We started with a nanobody whose three binding loops sat against the strands and helices of its target, a DUF2922 domain-containing protein from Eubacteriales. Every structure and every change in binding here was predicted by computer, with nothing measured in the lab.

Here is the target: MMKRLQMKFKCEDGKAYNMSLQNPKDGILAKDVKDAFNTILEKKLIVNKDGSEVNALEGAKIITTTTEVLF

And here is the starting nanobody: QVQLVETGGGLVQTGGSLRLSCKASGRTSDLFGIGWFRQAPGKERDFVAKIVWFFGATTYADSVKGRFTISRDNASNMVYLLMNNLKPEDTAVYYCAALGFRNYDSDDAEDYDYWGQGTQVTVSS

Folding the sequences together gives this model.
């Protein structure tokens, strides 16, 4: 079973900034993502290639992939 | 502005276990995560594993998957590498290194901003 956390951000210039993290811990809540976003926003931790800072969290999801080998 | 100190290296027999520790101090709030690299004599530094400050996300080199576990203390600033079923080819100087947000998904040593001084791991036959 493989998990990824996908987060969609928006930058000041209106461009999307997407982040995908593999193997996140279990039990992540919406609050956890919003708290991390607040840290990113306060400390200006993410800037896109054009110099525009992330300033909005548009969505987040956990994708779980399972593989069942039949033979 | 970030200082990294590795501990826990040593001599161990094939099949044994060691736990390495990396203590980060200084301005750690700007870091995305911590990675472990290793360097055998005459070789380049090879990626081993990394853990991200957020969400506990982890990545492992194929050569250590299932044997090594990277983890972080809930109190932050401490990262561990538990190495089980050690083999002679795991012999190397192990370094922890700090990763910033610009290259958050990197396994390349050149993308890591801060480095510890290293700790020797020797696995004997």
């Amino acid at each position: 079973m493989m998990k990824r956390l996908q987060m969609k951000f928006k930058c000041e210039d209106g461009k999307a900034y997407n982040m995908s993290l593999q193997n996140p811990k279990d039990g992540i809540l919406a609050k956890d993502v919003k708290d991390a976003f607040n840290t990113i926003l306060e400390k200006k931790l993410i800037v896109n290639k054009d110099g525009s800072e992330v300033n909005a969290l548009e969505g987040a999801k956990i994708i779980t992939t399972t593989t069942e080998v039949l033979f | 502005q970030v200082q990294l100190v590795e501990t826990g290296g040593g001599l161990v027999q094939t099949g044994g276990s060691l736990r390495l520790s990396c203590k980060a101090s200084g301005r750690t709030s700007d870091l995305f995560g911590i990675g472990w690299f290793r360097q055998a004599p005459g070789k380049e530094r090879d990626f081993v594993a990394k853990i991200v400050w957020f969400f506990g996300a982890t990545t492992y080199a194929d050569s250590v998957k299932g044997r090594f576990t990277i983890s972080r203390d809930n109190a932050s600033n401490m990262v561990y590498l538990l190495m089980n079923n050690l083999k002679p080819e795991d012999t190397a100087v192990y370094y922890c290194a700090a990763l910033g947000f610009r290259n958050y998904d990197s396994d390349d040593a050149e993308d890591y901003d801060y480095w510890g001084q290293g700790t020797q791991v020797t696995v004997s036959s």

I'll number residues sequentially along each chain, without an antibody scheme. In CDR2, the binder's F55 nestled among target L5, M7, L21, I28, D32, V33 and A36, with its neighbour F54 against A36. The backbones of binder F55 and T58 hydrogen-bonded to those of target K25 and Q22. Binder F32 in CDR1 and Y104 in CDR3 covered target M19 and L21, binder F101 lay on target L45 and I46, and binder S29 hydrogen-bonded to target K43. A script chose mutations and applied them to the best design so far, which I'll call the parent. All mutations were in the binder.

Trial 1 combined F54G and L99R. F54 had rested on target A36, while L99 had no steady contact. The pair was expected to weaken binding greatly, and the parent stayed. The variant could not be placed reliably on the target. Losing the ring, loosening the loop or adding a charge could each have been responsible.

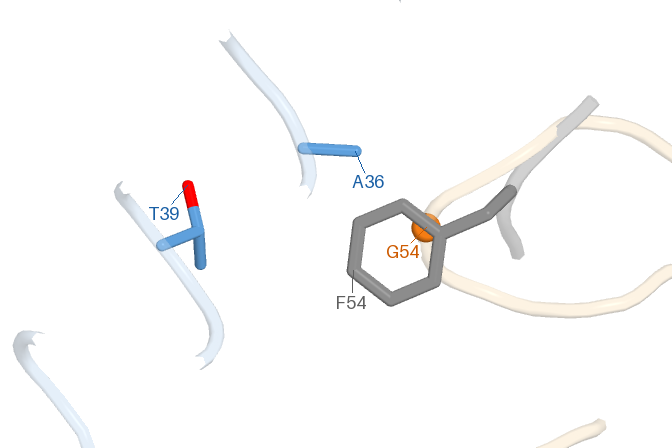
F54G beside target A36 and T39, with the old side chain in gray, the new residue in orange and target residues in blue. These views use one predicted model apiece and draw its polar contacts as dashes; some don't hold up in repeat predictions, and the text doesn't count them.

Trial 2 was F55Y, at the ring surrounded by target L5, L21, I28, V33 and their neighbours. Relative to the parent, it made the predicted interaction weaker and was dropped. No trustworthy pose emerged. Tyrosine adds only a hydroxyl, so this greasy pocket probably lacked either the room or a hydrogen-bond partner for it.

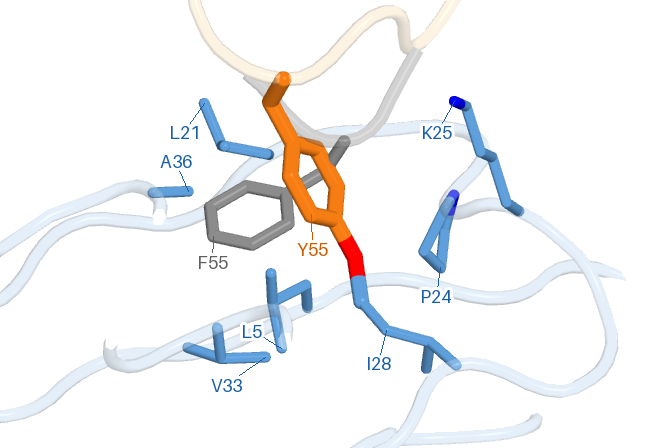
F55Y among target L5, L21, I28, V33 and A36.

Trial 3 brought F32M, F101W and Y104F. F32 and Y104 had shared target M19 and L21, and F101 had touched target L45 and I46. On evaluation, this binder was predicted to bind about as strongly as the parent, which stayed. M32 and W101 both met target L45, and F104 met target M19 and I46. Hydrophobic contacts seemed to have been reshuffled without net gain.

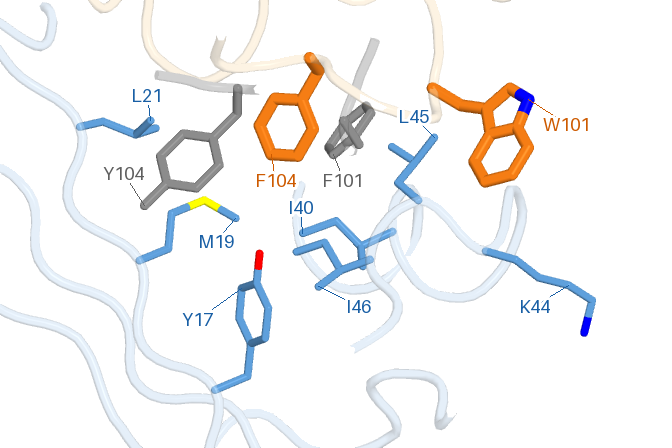
Y104F and F101W near target M19, L21, L45 and I46.

Trial 4, Y104Q, removed the ring lying on target M19 and L21. The modelled interface afterwards was plausibly as stable as before, and the parent was kept. Q104 found no steady partner, while binder V52 picked up target L21. Perhaps the ring contributed little, or that new contact compensated.

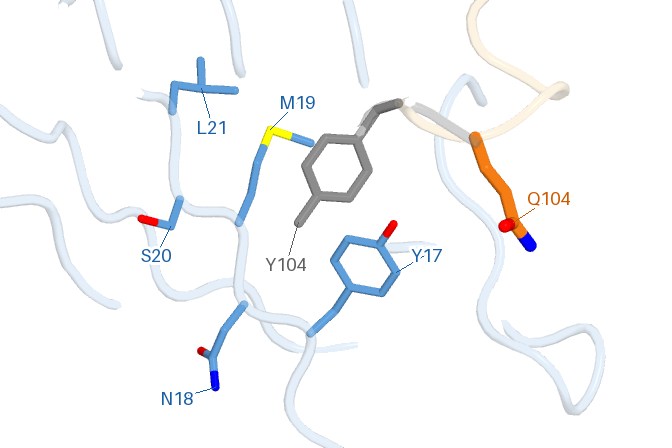
Y104Q beside the target stretch from Y17 to L21.

Trial 5 took F101W alone, at the ring on target L45 and I46. Against the parent, the advantage in predicted binding went to the variant, which became the new parent. W101 kept both contacts and also reached target M19 and I40. The larger indole likely bridged a hydrophobic patch spanning strand, helix and loop. In trial 3, its companion mutations had apparently masked that benefit.

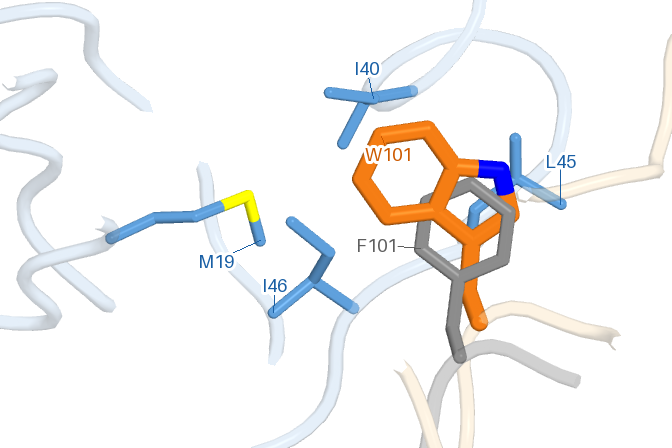
F101W with target M19, I40, L45 and I46.

Trial 6 combined G56D, W101M and Y104M. G56 had grazed target N23, P24 and K25, W101 had spanned that patch, and Y104 had lain on target Y17 and M19. So here was the deal: predicted binding was about the same, and the parent stayed. M101 held only target L45, M104 moved to target I46, and D56 brushed target N23. Binder F54 gained target I40 and L45, so other side chains may have covered for the missing indole.

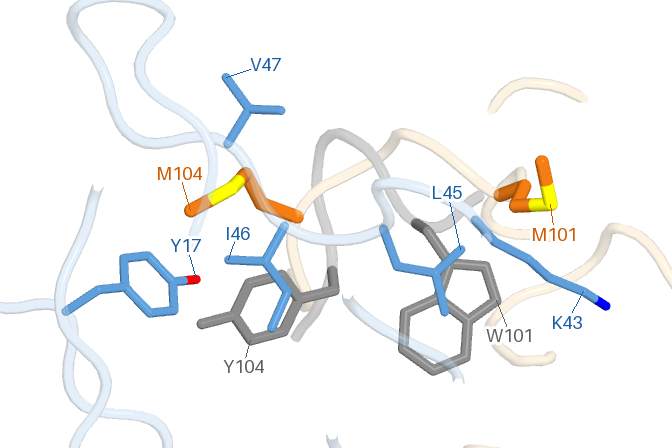
W101M and Y104M near target Y17, L45 and I46, with the old binder laid onto the new pose.

Trial 7 was A57S, where alanine had only skimmed the target from L21 to K25. It was expected to leave binding much as it was, and was not kept. S57 leaned on target L21 and hydrogen-bonded to the backbone of target Q22, but binder T58 lost its backbone pairing with target N23. One bond may simply have replaced another.

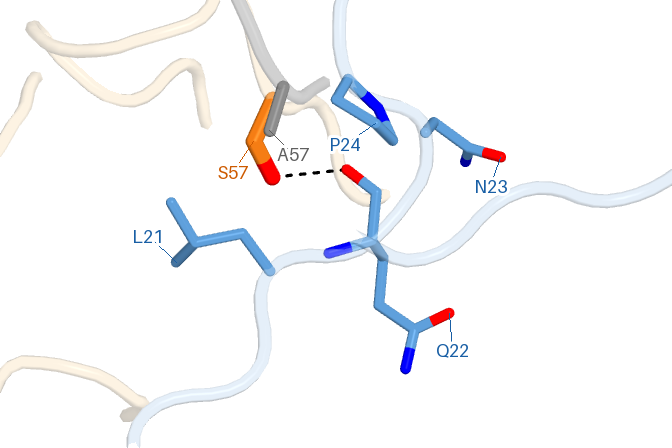
A57S beside target L21, Q22, N23 and P24.

Trial 8 isolated G56D, at the glycine grazing target N23 to K25. Relative to the parent, the computed interaction was neither stronger nor weaker, so glycine remained. D56 made only glancing contact with target N23, suggesting that its charge stayed mostly in solvent.

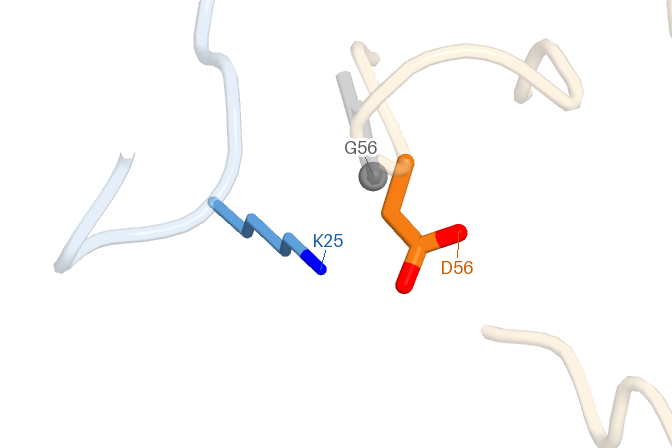
G56D near target K25.

Trial 9 paired T58E with Y104F. T58 had shared a backbone hydrogen bond with target N23, and Y104 had covered target Y17 and M19. Once evaluated, this binder was predicted to bind more weakly than the parent and was set aside. E58 hardly reached N23, and F104 kept only M19. Since position 104 had tolerated other changes, I suspect the lost backbone bond, though this trial could not separate the two mutations.

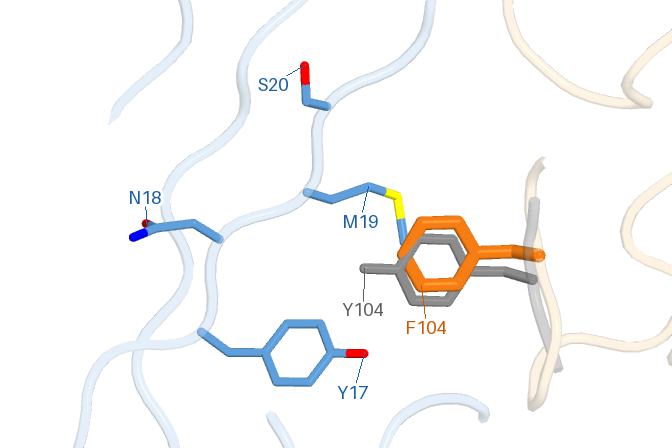
Y104F with target Y17, N18, M19 and S20.

Trial 10, T58V, changed that same partner of target N23. The modelled interface afterwards was plausibly less stable, so threonine stayed. The V58 backbone still bonded to N23, but no longer backbone to backbone, and a salt bridge between binder D30 and target K43 disappeared. Valine resembles threonine with a methyl in place of the hydroxyl, so that hydroxyl may have helped align the chain.

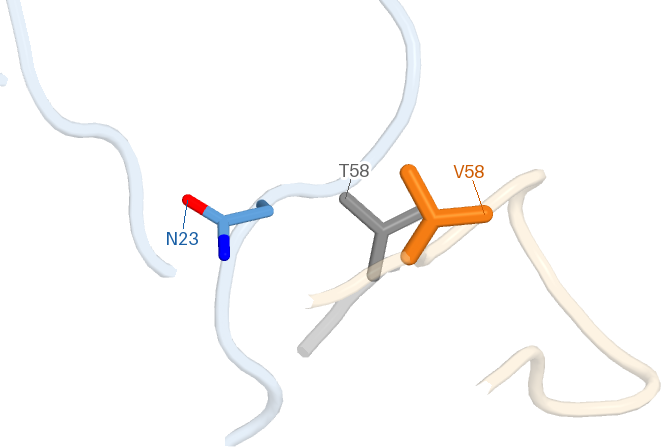
T58V beside target N23.

Trial 11 joined F54L to A57S. F54 had rested on target A36 and T39, and A57 had skimmed target L21 to K25. Variant versus parent, predicted binding favored the variant, and both mutations were carried forward. L54 and S57 met target L21, while binder S57 and T58 both bonded to the backbone of target Q22. Because A57S alone had been neutral, leucine apparently mattered, either itself or together with serine. Its smaller bulk may have let CDR2 settle along the target strand.

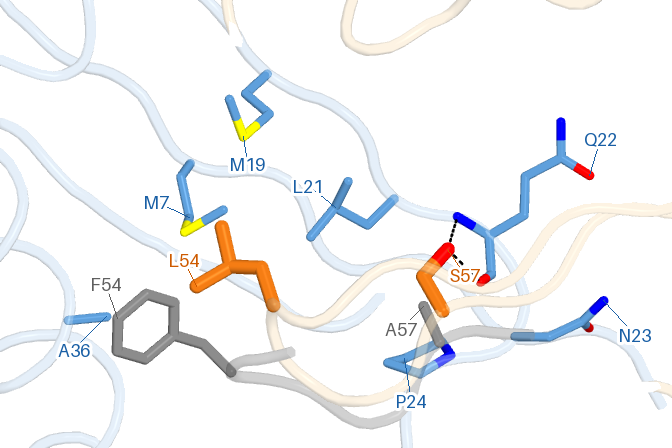
F54L and A57S among target M19, L21, Q22 and A36.

Trial 12 tried G56D with S57Y. G56 had brushed target N23, and S57 had engaged target L21 and Q22. The pair was expected to weaken binding severely and was discarded. There was no reliable pose to inspect. G56D had been tolerated earlier, so the likelier culprit was a bulky tyrosine where only small residues had sat.

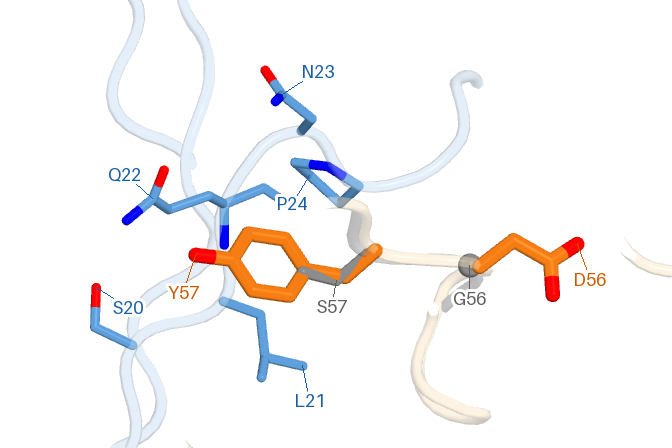
S57Y and G56D near target S20 to P24, with the variant laid onto the earlier design's pose.

Trial 13 made W53V, R102A and D105S, all at residues without steady target contact. Relative to the parent, they made the predicted interaction stronger, and this became the new parent. A102 just grazed target L45, and V53 and S105 still had no steady partner. Elsewhere, binder D30 regained its salt bridge with target K43, and binder F32 returned to target L21. The effect was presumably indirect, perhaps through loop shape, and no single mutation could be credited.

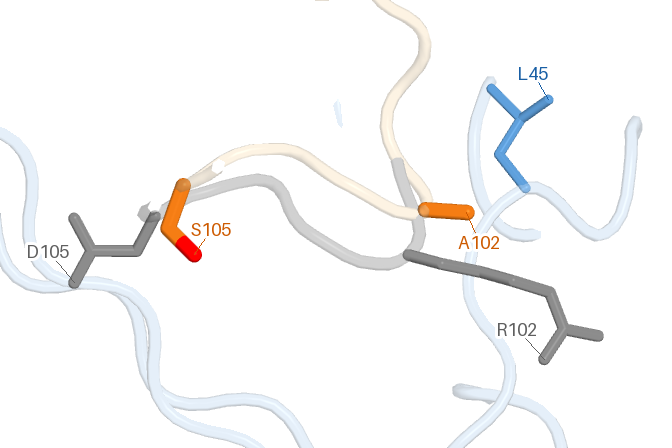
R102A and D105S, shown with target L45.

Trial 14 combined S29L and L31A. S29 had lightly touched target K43, and L31 had no lasting contact. This binder was computed to bind about as strongly as the parent, which stayed. L29 settled on target T39, but binder D30 lost its salt bridge to target K43, so the changes may have cancelled.

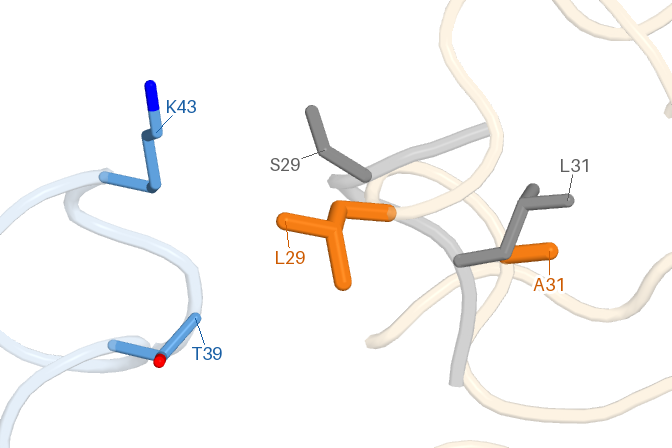
S29L and L31A near target T39 and K43, with the old binder laid onto the new pose.

Trial 15 paired V52F with W101F. V52 had just reached target L21, while W101 had covered target M19, I40, L45 and I46. The modelled interface afterwards was plausibly far less stable, and the parent held. F52 pressed on L21, F101 missed I40, and binder D30 and L54 lost their bonds to target K43 and K25. Extra bulk at one site and less at the other may have shifted the fit.

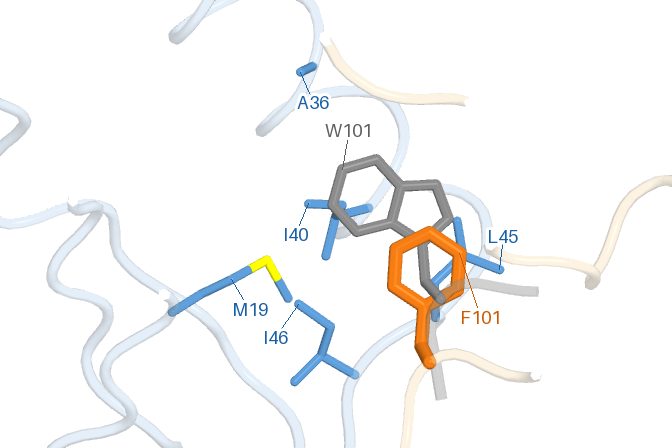
W101F in the double mutant, with target M19, I40, L45 and I46.

Trial 16 made W101F alone, on that same target patch. Here was the deal with this variant: it was predicted to bind worse, so tryptophan stayed. F101 kept target L45 and I46 but lost M19 and I40, mirroring trial 5 and again suggesting that the indole's reach mattered. The drop was smaller than in trial 15, implying that V52F had added harm there.

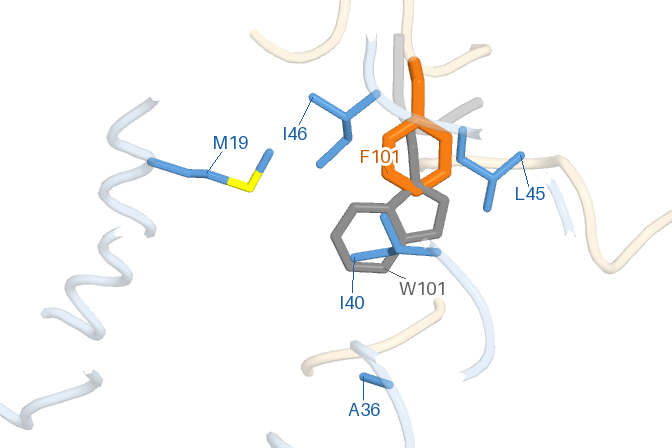
W101F alone, with target M19, A36, I40, L45 and I46.

The best design overall came from trial 13 and carried W53V, F54L, A57S, F101W, R102A and D105S. It was predicted to bind far better than the start, although confidence in its modelled interface was only moderate.

Here is its sequence: QVQLVETGGGLVQTGGSLRLSCKASGRTSDLFGIGWFRQAPGKERDFVAKIVVLFGSTTYADSVKGRFTISRDNASNMVYLLMNNLKPEDTAVYYCAALGWANYSSDDAEDYDYWGQGTQVTVSS

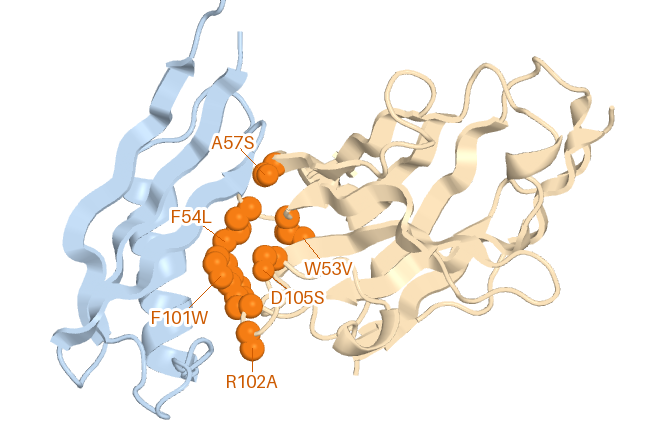
The whole final complex, with the target in pale blue, the binder in pale orange and side chains that differ from the start as orange spheres.

So what did this target want? The predictions favored two aromatic anchors on the binder: phenylalanine at 55, in the pocket around target L5, L21, I28 and V33, and tryptophan at 101, across target M19, I40, L45 and I46. Around the first anchor they favored binder L54 together with a small S57, and threonine at 58, beside the target stretch from L21 to K25. Binder F32 and Y104 covered target M19 and L21, with position 104 fairly forgiving, and binder D30 paired with target K43. Smaller residues at 53, 102 and 105 helped as a group despite little direct contact.

The predictions argued against tyrosine at 55, valine at 58 and phenylalanine at 101. With less certainty, because these came in pairs, they also argued against large rings at 52 or 57, glutamate at 58, and glycine at 54 combined with arginine at 99.